# Designing a minibinder against Pigmentibacter AMP nucleosidase

The target is AMP nucleosidase from Pigmentibacter, possibly one domain of it.

Target sequence: MNFALPPSIALYYSTASNLPNDLINEGFNIGTYFGKLACNLILENSKNCPLTTSIIEGSLQQKKSNEFFYAKSKEEKIINSDILLFLPGGLETLEDLLFCFNYNKNLNLKKTIIIYNFSNFYENLLNWFEEVSLINIINSSSDLFCICQNLHEINYFFNEE

Starting binder: MTEEEVNDALRALFRKYSGIRSYYNYHINKAEKRGDEEKVERLEKELEEKKEEYKKEKEELLEKREEVRQ

All structures here are computed, and the effect of each substitution is inferred from a prediction of the interface rather than measured.

## Step 1: F14->L/R15->Y

In the binder's first helix, F14 rests against target E130, S141 and S142, while R15 forms salt bridges with target E123 and E130. What happens with leucine and tyrosine in their places?

The variant is less likely to bind, by the model, and cannot be placed reliably. Tyrosine has no positive charge for the glutamates, a plausible cost, though the leucine may contribute. The starting design remains the current lead.

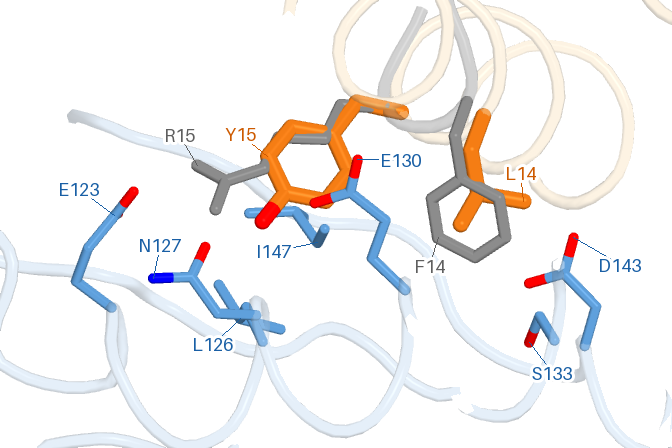
R15->Y and F14->L near target E123, L126, E130 and I147, with old side chains gray, new ones orange and target residues blue. Here and below, any dashes link polar atoms that lie close in one sampled model; only those that persist from model to model count as bonds in the text.

## Step 2: H27->Y/R65->E

Binder H27 hydrogen-bonds to the backbone of target F157 and lies against E160. R65, on the binder's second helix, grazes target L134. How do a larger ring and a reversed charge fare?

They are predicted to diminish binding and are dropped. With no dependable structure, the cause is uncertain, although an added glutamate may suit this acidic surface poorly.

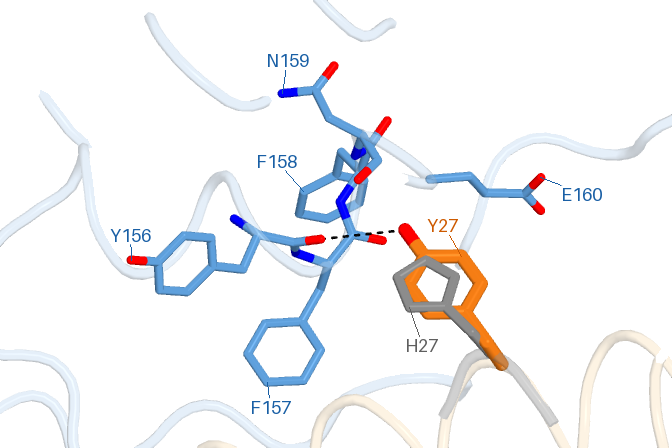
H27->Y beside target Y156, F157 and E160.

## Step 3: F14->N/Y26->F/K33->M

Binder F14 covers target E130, S141 and S142, Y26 meets target I83, F157 and F158, and K33 brushes target D82. Can they give up a ring, a hydroxyl and a charge, respectively?

The combination is expected to reduce affinity, so the lead stands. No trustworthy arrangement emerges, and the loss cannot be assigned to any one substitution.

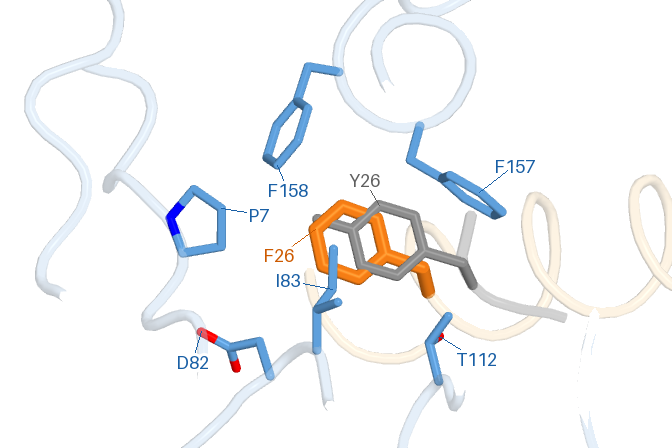
Y26->F among target I83, T112, F157 and F158.

## Step 4: Y23->H/N29->F/R65->P

Binder Y23 touches target F157 and hydrogen-bonds to the backbone at N159 and E161. Binder N29 bonds to the backbone of target K110, and R65 skims target L134. What do histidine, phenylalanine and proline do here?

The set is computed to be strongly unfavorable and is discarded. Its placement is unresolved, but phenylalanine cannot make asparagine's hydrogen bond, and proline tends to disrupt helices.

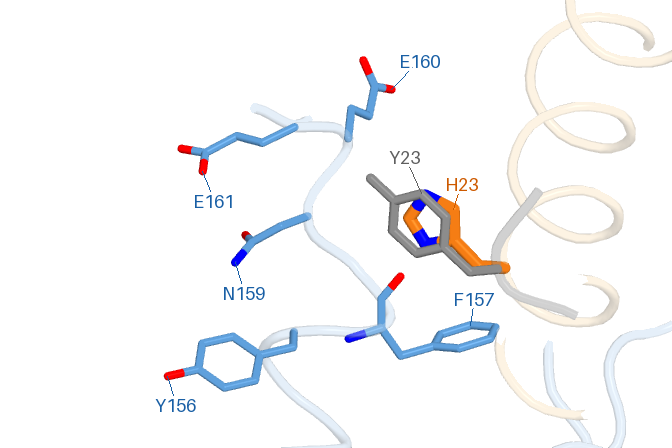
Y23->H near target F157, N159 and E161.

## Step 5: S22->Y

The binder's small S22 sits against target C146 and F157. Would a tyrosine make more of this contact?

It is far less likely to bind, by the model, which finds no convincing fit. This substitution acts alone, so the likely lesson is that position 22 lacks room for a large ring. Serine stays.

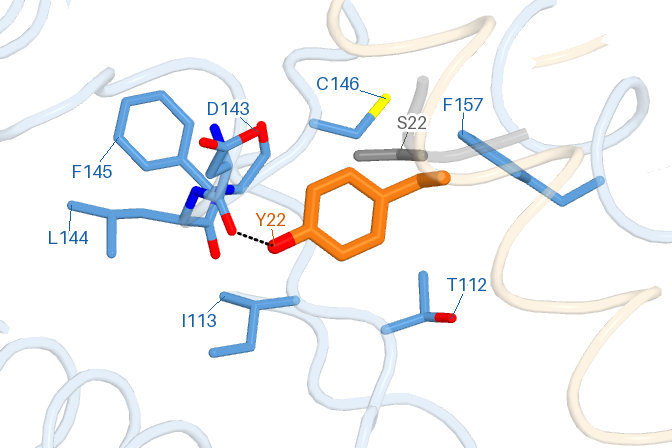
S22->Y beside target F145, C146 and F157.

## Step 6: F14->T/R21->K/K39->H

Binder F14 lies over target E130, S141 and S142. Binder R21 pairs with target D143 and bonds to the surrounding backbone, while K39 pairs with target E160. How much depends on these particular side chains?

Predicted binding is about the same, and the lead is retained. T14 only skims target S140 to S142, K21 keeps the salt bridge, and H39 hydrogen-bonds to E160. Neither the ring at 14 nor the backbone bonds from 21 seem essential.

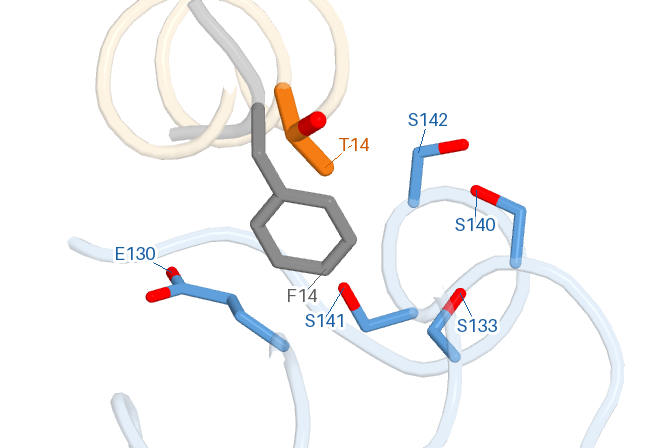
F14->T near target E130, S140, S141 and S142.

## Step 7: R11->E/K30->I/K39->Q

Binder R11 leans on target E130, and K30 and K39 both form salt bridges with target E160. What follows when all these positive charges go?

The change is expected to reduce affinity and is set aside. There is no reliable structure, but E11 would plausibly repel E130, and neither isoleucine nor glutamine offers E160 an opposite charge.

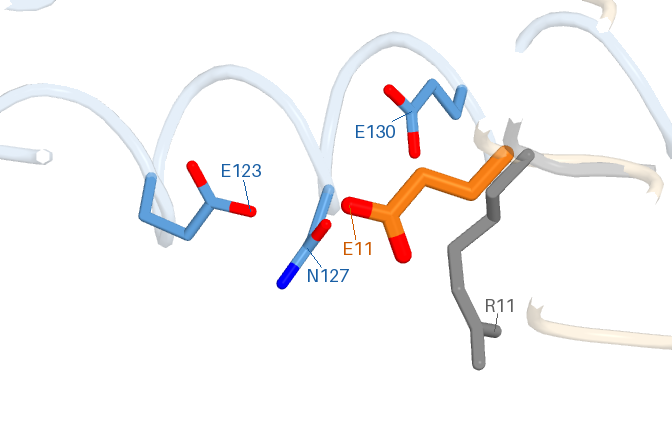
R11->E facing target E123, N127 and E130.

## Step 8: G19->M

Binder G19 has no side chain and only just reaches target C146. Is there room for methionine?

This substitution is predicted to boost binding and becomes the current lead. M19 settles against target C148, Y156 and F157, and binder S18 now contacts C146. The flexible, nonpolar chain probably fills vacant space, and methionine also favors a helix more than glycine does.

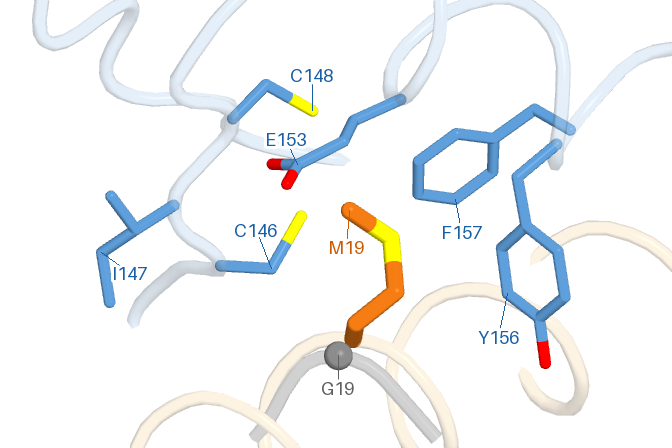
G19->M beside target C148, Y156 and F157.

## Step 9: R21->M/R42->Q/E46->F

Binder R21 pairs with target D143 and bonds to the backbone of S142 and F145. On the second helix, R42 grazes target E161 and E46 has no lasting partner. Does neutralizing them matter?

Expected affinity hardly moves, and the lead is unchanged. M21 brushes target S142 and D143, Q42 and F46 make no stable contact, and binder K39 loses its bridge to target E160. Arginine's polar network at 21 looks dispensable.

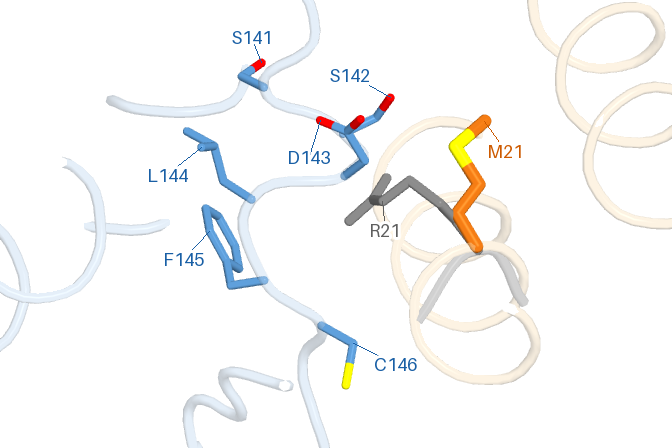
R21->M near target S142, D143 and F145.

## Step 10: S18->A

Binder S18 rests against target C146. Does it need its hydroxyl?

The variant is about as likely to bind, by the model, and is not adopted. A18 lightly touches target F145, C146 and I147. Binder L10 gains contact with target L134, while R21 loses its bond to target S142. Either small side chain appears to fit.

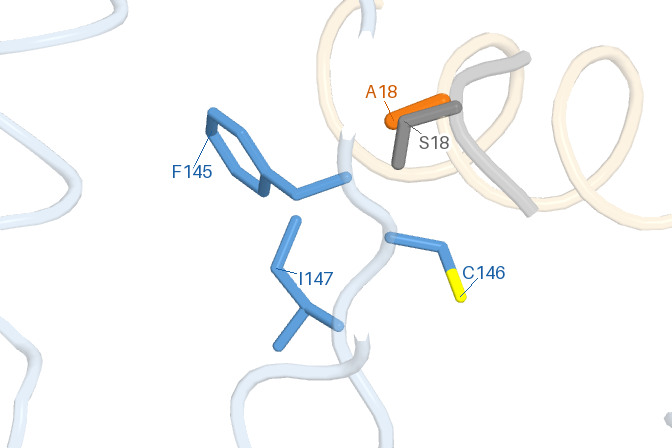
S18->A beside target F145, C146 and I147.

## Step 11: R11->K

In the current lead, binder R11 hydrogen-bonds to target N127 and lies along E130. Can lysine do the same job?

The swap is computed to be neutral, so arginine stays. K11 reproduces both interactions, presumably because it too is a long, positively charged hydrogen-bond donor.

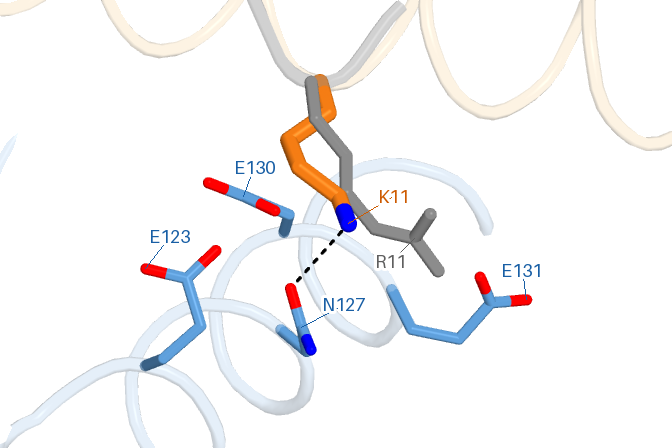
R11->K near target N127 and E130.

## Step 12: R11->K/R15->M/M19->L

Binder R11 bonds to target N127, R15 bridges target E123 and E130, and M19 touches target C148, Y156 and F157. What if lysine at 11 comes with methionine at 15 and leucine at 19?

Together they are predicted to diminish binding and are not kept. K11 turns to target E123, M15 lies against target I147 and Q149 without salt bridges, and L19 loses C148. Since K11 alone was neutral, suspicion falls on the lost charge at 15, the altered fit at 19, or both.

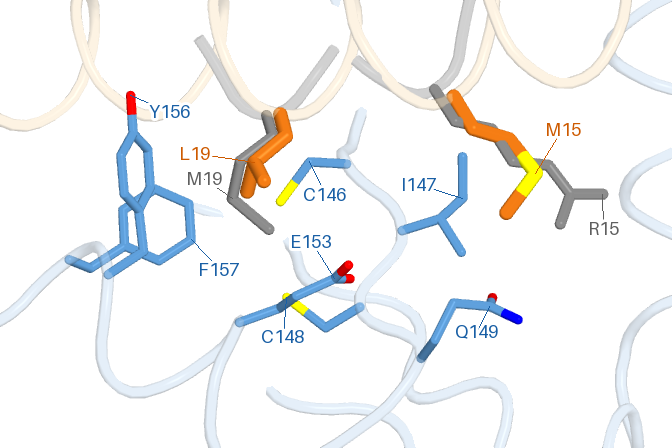
M19->L and R15->M near target I147, Q149, Y156 and F157.

## Step 13: F14->M/R21->A

Binder F14 now touches target E130, and R21 still engages target D143 and its neighboring backbone. How do a flexible chain at 14 and a short one at 21 compare?

The pair is expected to enhance affinity and forms the new lead. M14 spans target E130 and L134, and its backbone hydrogen-bonds to target S142. A21 has no lasting contact, while binder R15 adds a bond to target N127. Methionine may fit this patch better, though the trimming at 21 could share the credit.

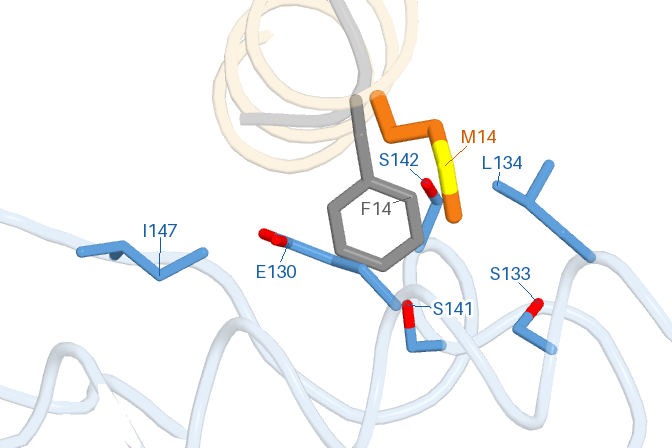
F14->M among target E130, L134 and S142.

## Step 14: R15->K/L62->F

Binder R15 bridges target E123 and E130, bonds to N127 and touches L126 and I147. Binder L62 skims target L134. Do lysine and a larger hydrophobic residue serve as well?

This variant is less likely to bind, by the model, so the lead holds. K15 retains only the E130 bridge, F62 merely brushes target L134 and N136, and binder M14 shifts from target E130 to S133. Arginine's broad guanidinium group probably reaches partners that lysine cannot hold at once, although F62 is not tested separately.

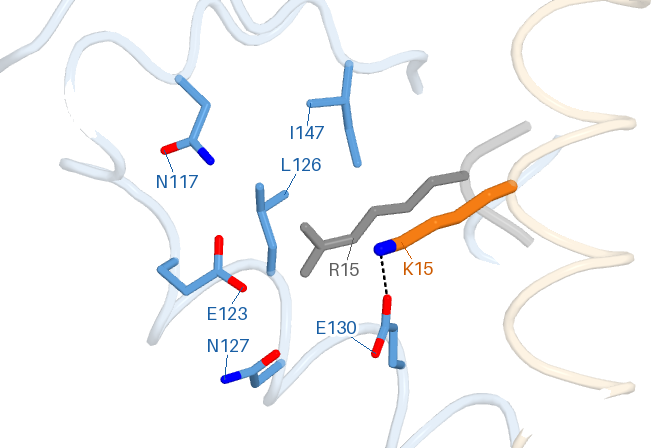
R15->K near target E123, L126, N127, E130 and I147.

## Step 15: K33->R

Binder K33 forms a salt bridge with target D82 in the current lead. Would arginine change anything?

Predicted binding stays level, and lysine is retained. R33 makes the same bridge, suggesting that either positive side chain serves.

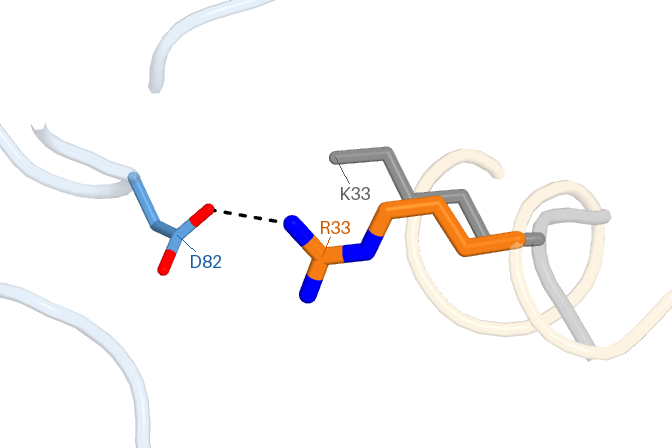
K33->R facing target D82.

## Step 16: N7->S/S18->A/E37->K

Binder N7 and E37 have no persistent target partners, while S18 touches target S142 and C146. What comes of changing them together?

The combination is computed to be favorable and becomes the lead. A18 keeps serine's contacts, and S7 and K37 make no stable ones, so the contacts do not explain the gain. Helix stability or overall charge might be involved; A18 alone was neutral in an earlier lead.

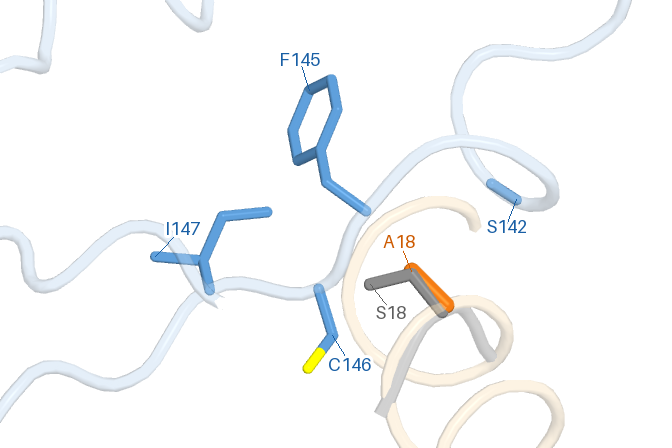
S18->A beside target S142 and C146.

## Step 17: R11->H/M19->G/H27->F

Binder R11 touches target N127 and pairs with E130, and M19 rests on target Y156 and F157. Binder H27 bonds to the backbone of target F157 and touches E160. How do histidine, a return to glycine, and phenylalanine fare?

They are predicted to boost binding, and all are carried forward. H11 hydrogen-bonds to target N127 and E131, F27 lies against F157 and E160, and G19 grazes target C146 and Y156. Binder R34 replaces K30 as a partner of E160, and L62 meets target L134. New contacts at 11 and 27 may outweigh the lost methionine, but no substitution is isolated.

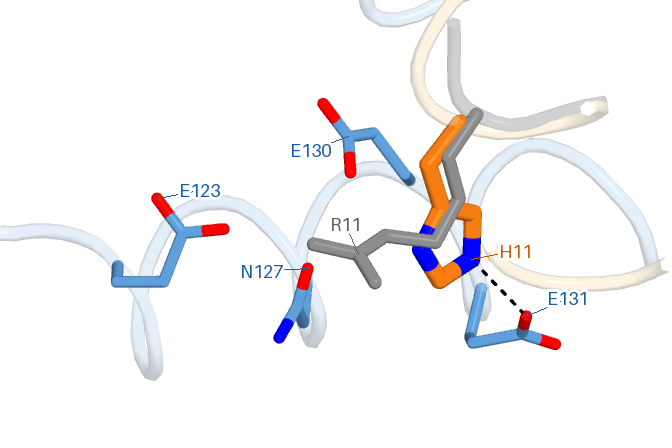
R11->H near target N127, E130 and E131.

## Step 18: F27->K/E32->K/R65->K

Binder F27 covers target F157 and E160, E32 pairs with target K110, and R65 pairs with target E131. What does lysine do at each position?

The set is expected to reduce affinity sharply and is dropped. K27 only skims target E161, while K32 and K65 lose their salt bridges. Lost aromatic contact and lost charge pairing probably add up, and K32 may also be repelled by K110.

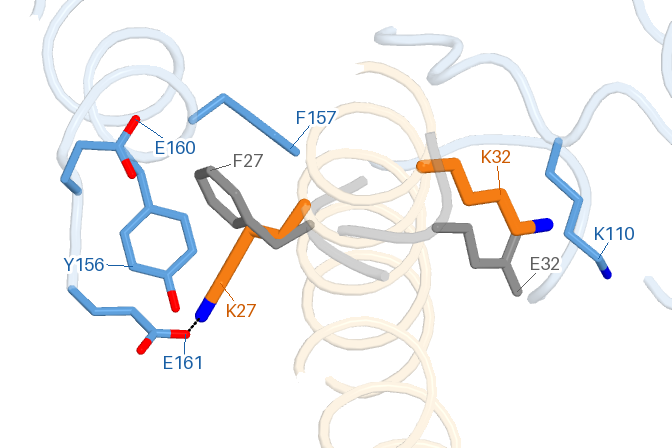
F27->K and E32->K near target K110, F157, E160 and E161.

## Step 19: A18->E/Y26->F/E32->K

Binder A18 nestles against target S142 and C146, Y26 touches target I83 and F157, and E32 pairs with target K110. How does the interface take a new acid, a lost hydroxyl and a reversed charge?

It is computed to be strongly unfavorable, leaving the lead in place. E18 bonds to target S141 but sits near the like charge of target E130, and binder M14 loses its backbone bond to S142. F26 trades I83 for target T112, and K32 has no steady partner. Repulsion and crowding at 18 are plausible causes, alongside the broken K110 bridge.

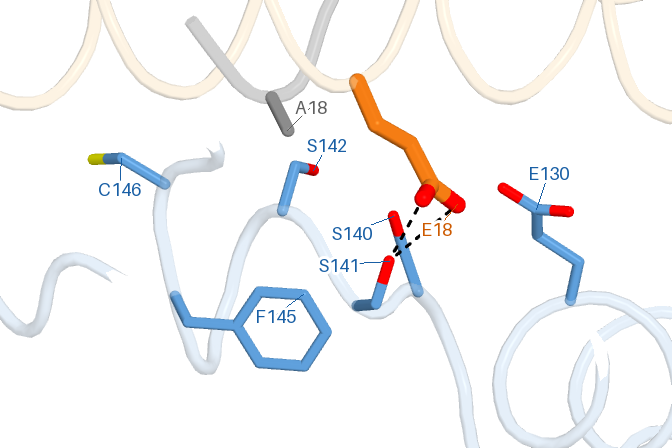
A18->E near target E130, S141, S142 and C146.

## The best design and what the target favors

The best design comes from step 17. It is far more likely to bind than the start, by the model, and its interface is predicted with confidence. It carries N7->S/R11->H/F14->M/S18->A/R21->A/H27->F/E37->K.

Final binder: MTEEEVSDALHALMRKYAGIASYYNYFINKAEKRGDKEKVERLEKELEEKKEEYKKEKEELLEKREEVRQ

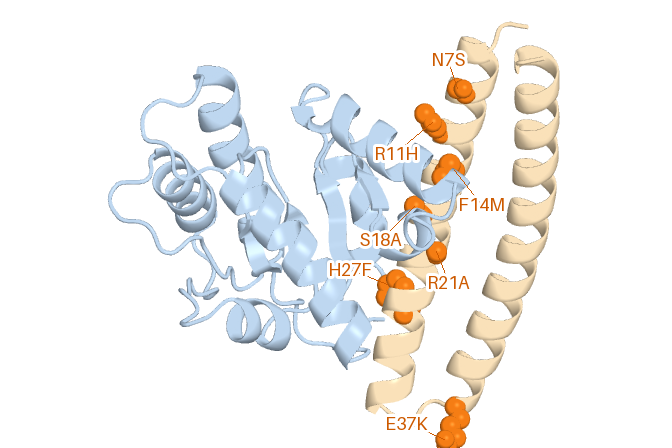
The final complex, with the target pale blue, the binder pale orange and side chains that differ from the start as orange spheres.

The predictions favor a binder whose first helix carries most of the interface. Facing target E123, N127, E130 and E131, they favor arginine at 15 and a hydrogen-bonding residue such as histidine at 11. Nonpolar L10, M14 and, from the second helix, L62 meet target L134.

Near target S142 and C146, binder positions 18 and 22 are best kept small, and 21 needs no long side chain. Methionine at 19 helps in one setting, but the best design does without it. Further along, aromatic Y23, Y26 and F27 cover target Y156, I83 and F157.

At the edges, the favored design matches charges: binder E32 with target K110, R34 and K39 with target E160, and R65 with target E131.

The clearest thing to avoid is a bulky ring at 22. On the weaker evidence of combined substitutions, the predictions also discourage replacing R15, placing acids at 11 or 18 near target E130, and putting lysine at 27 or 32.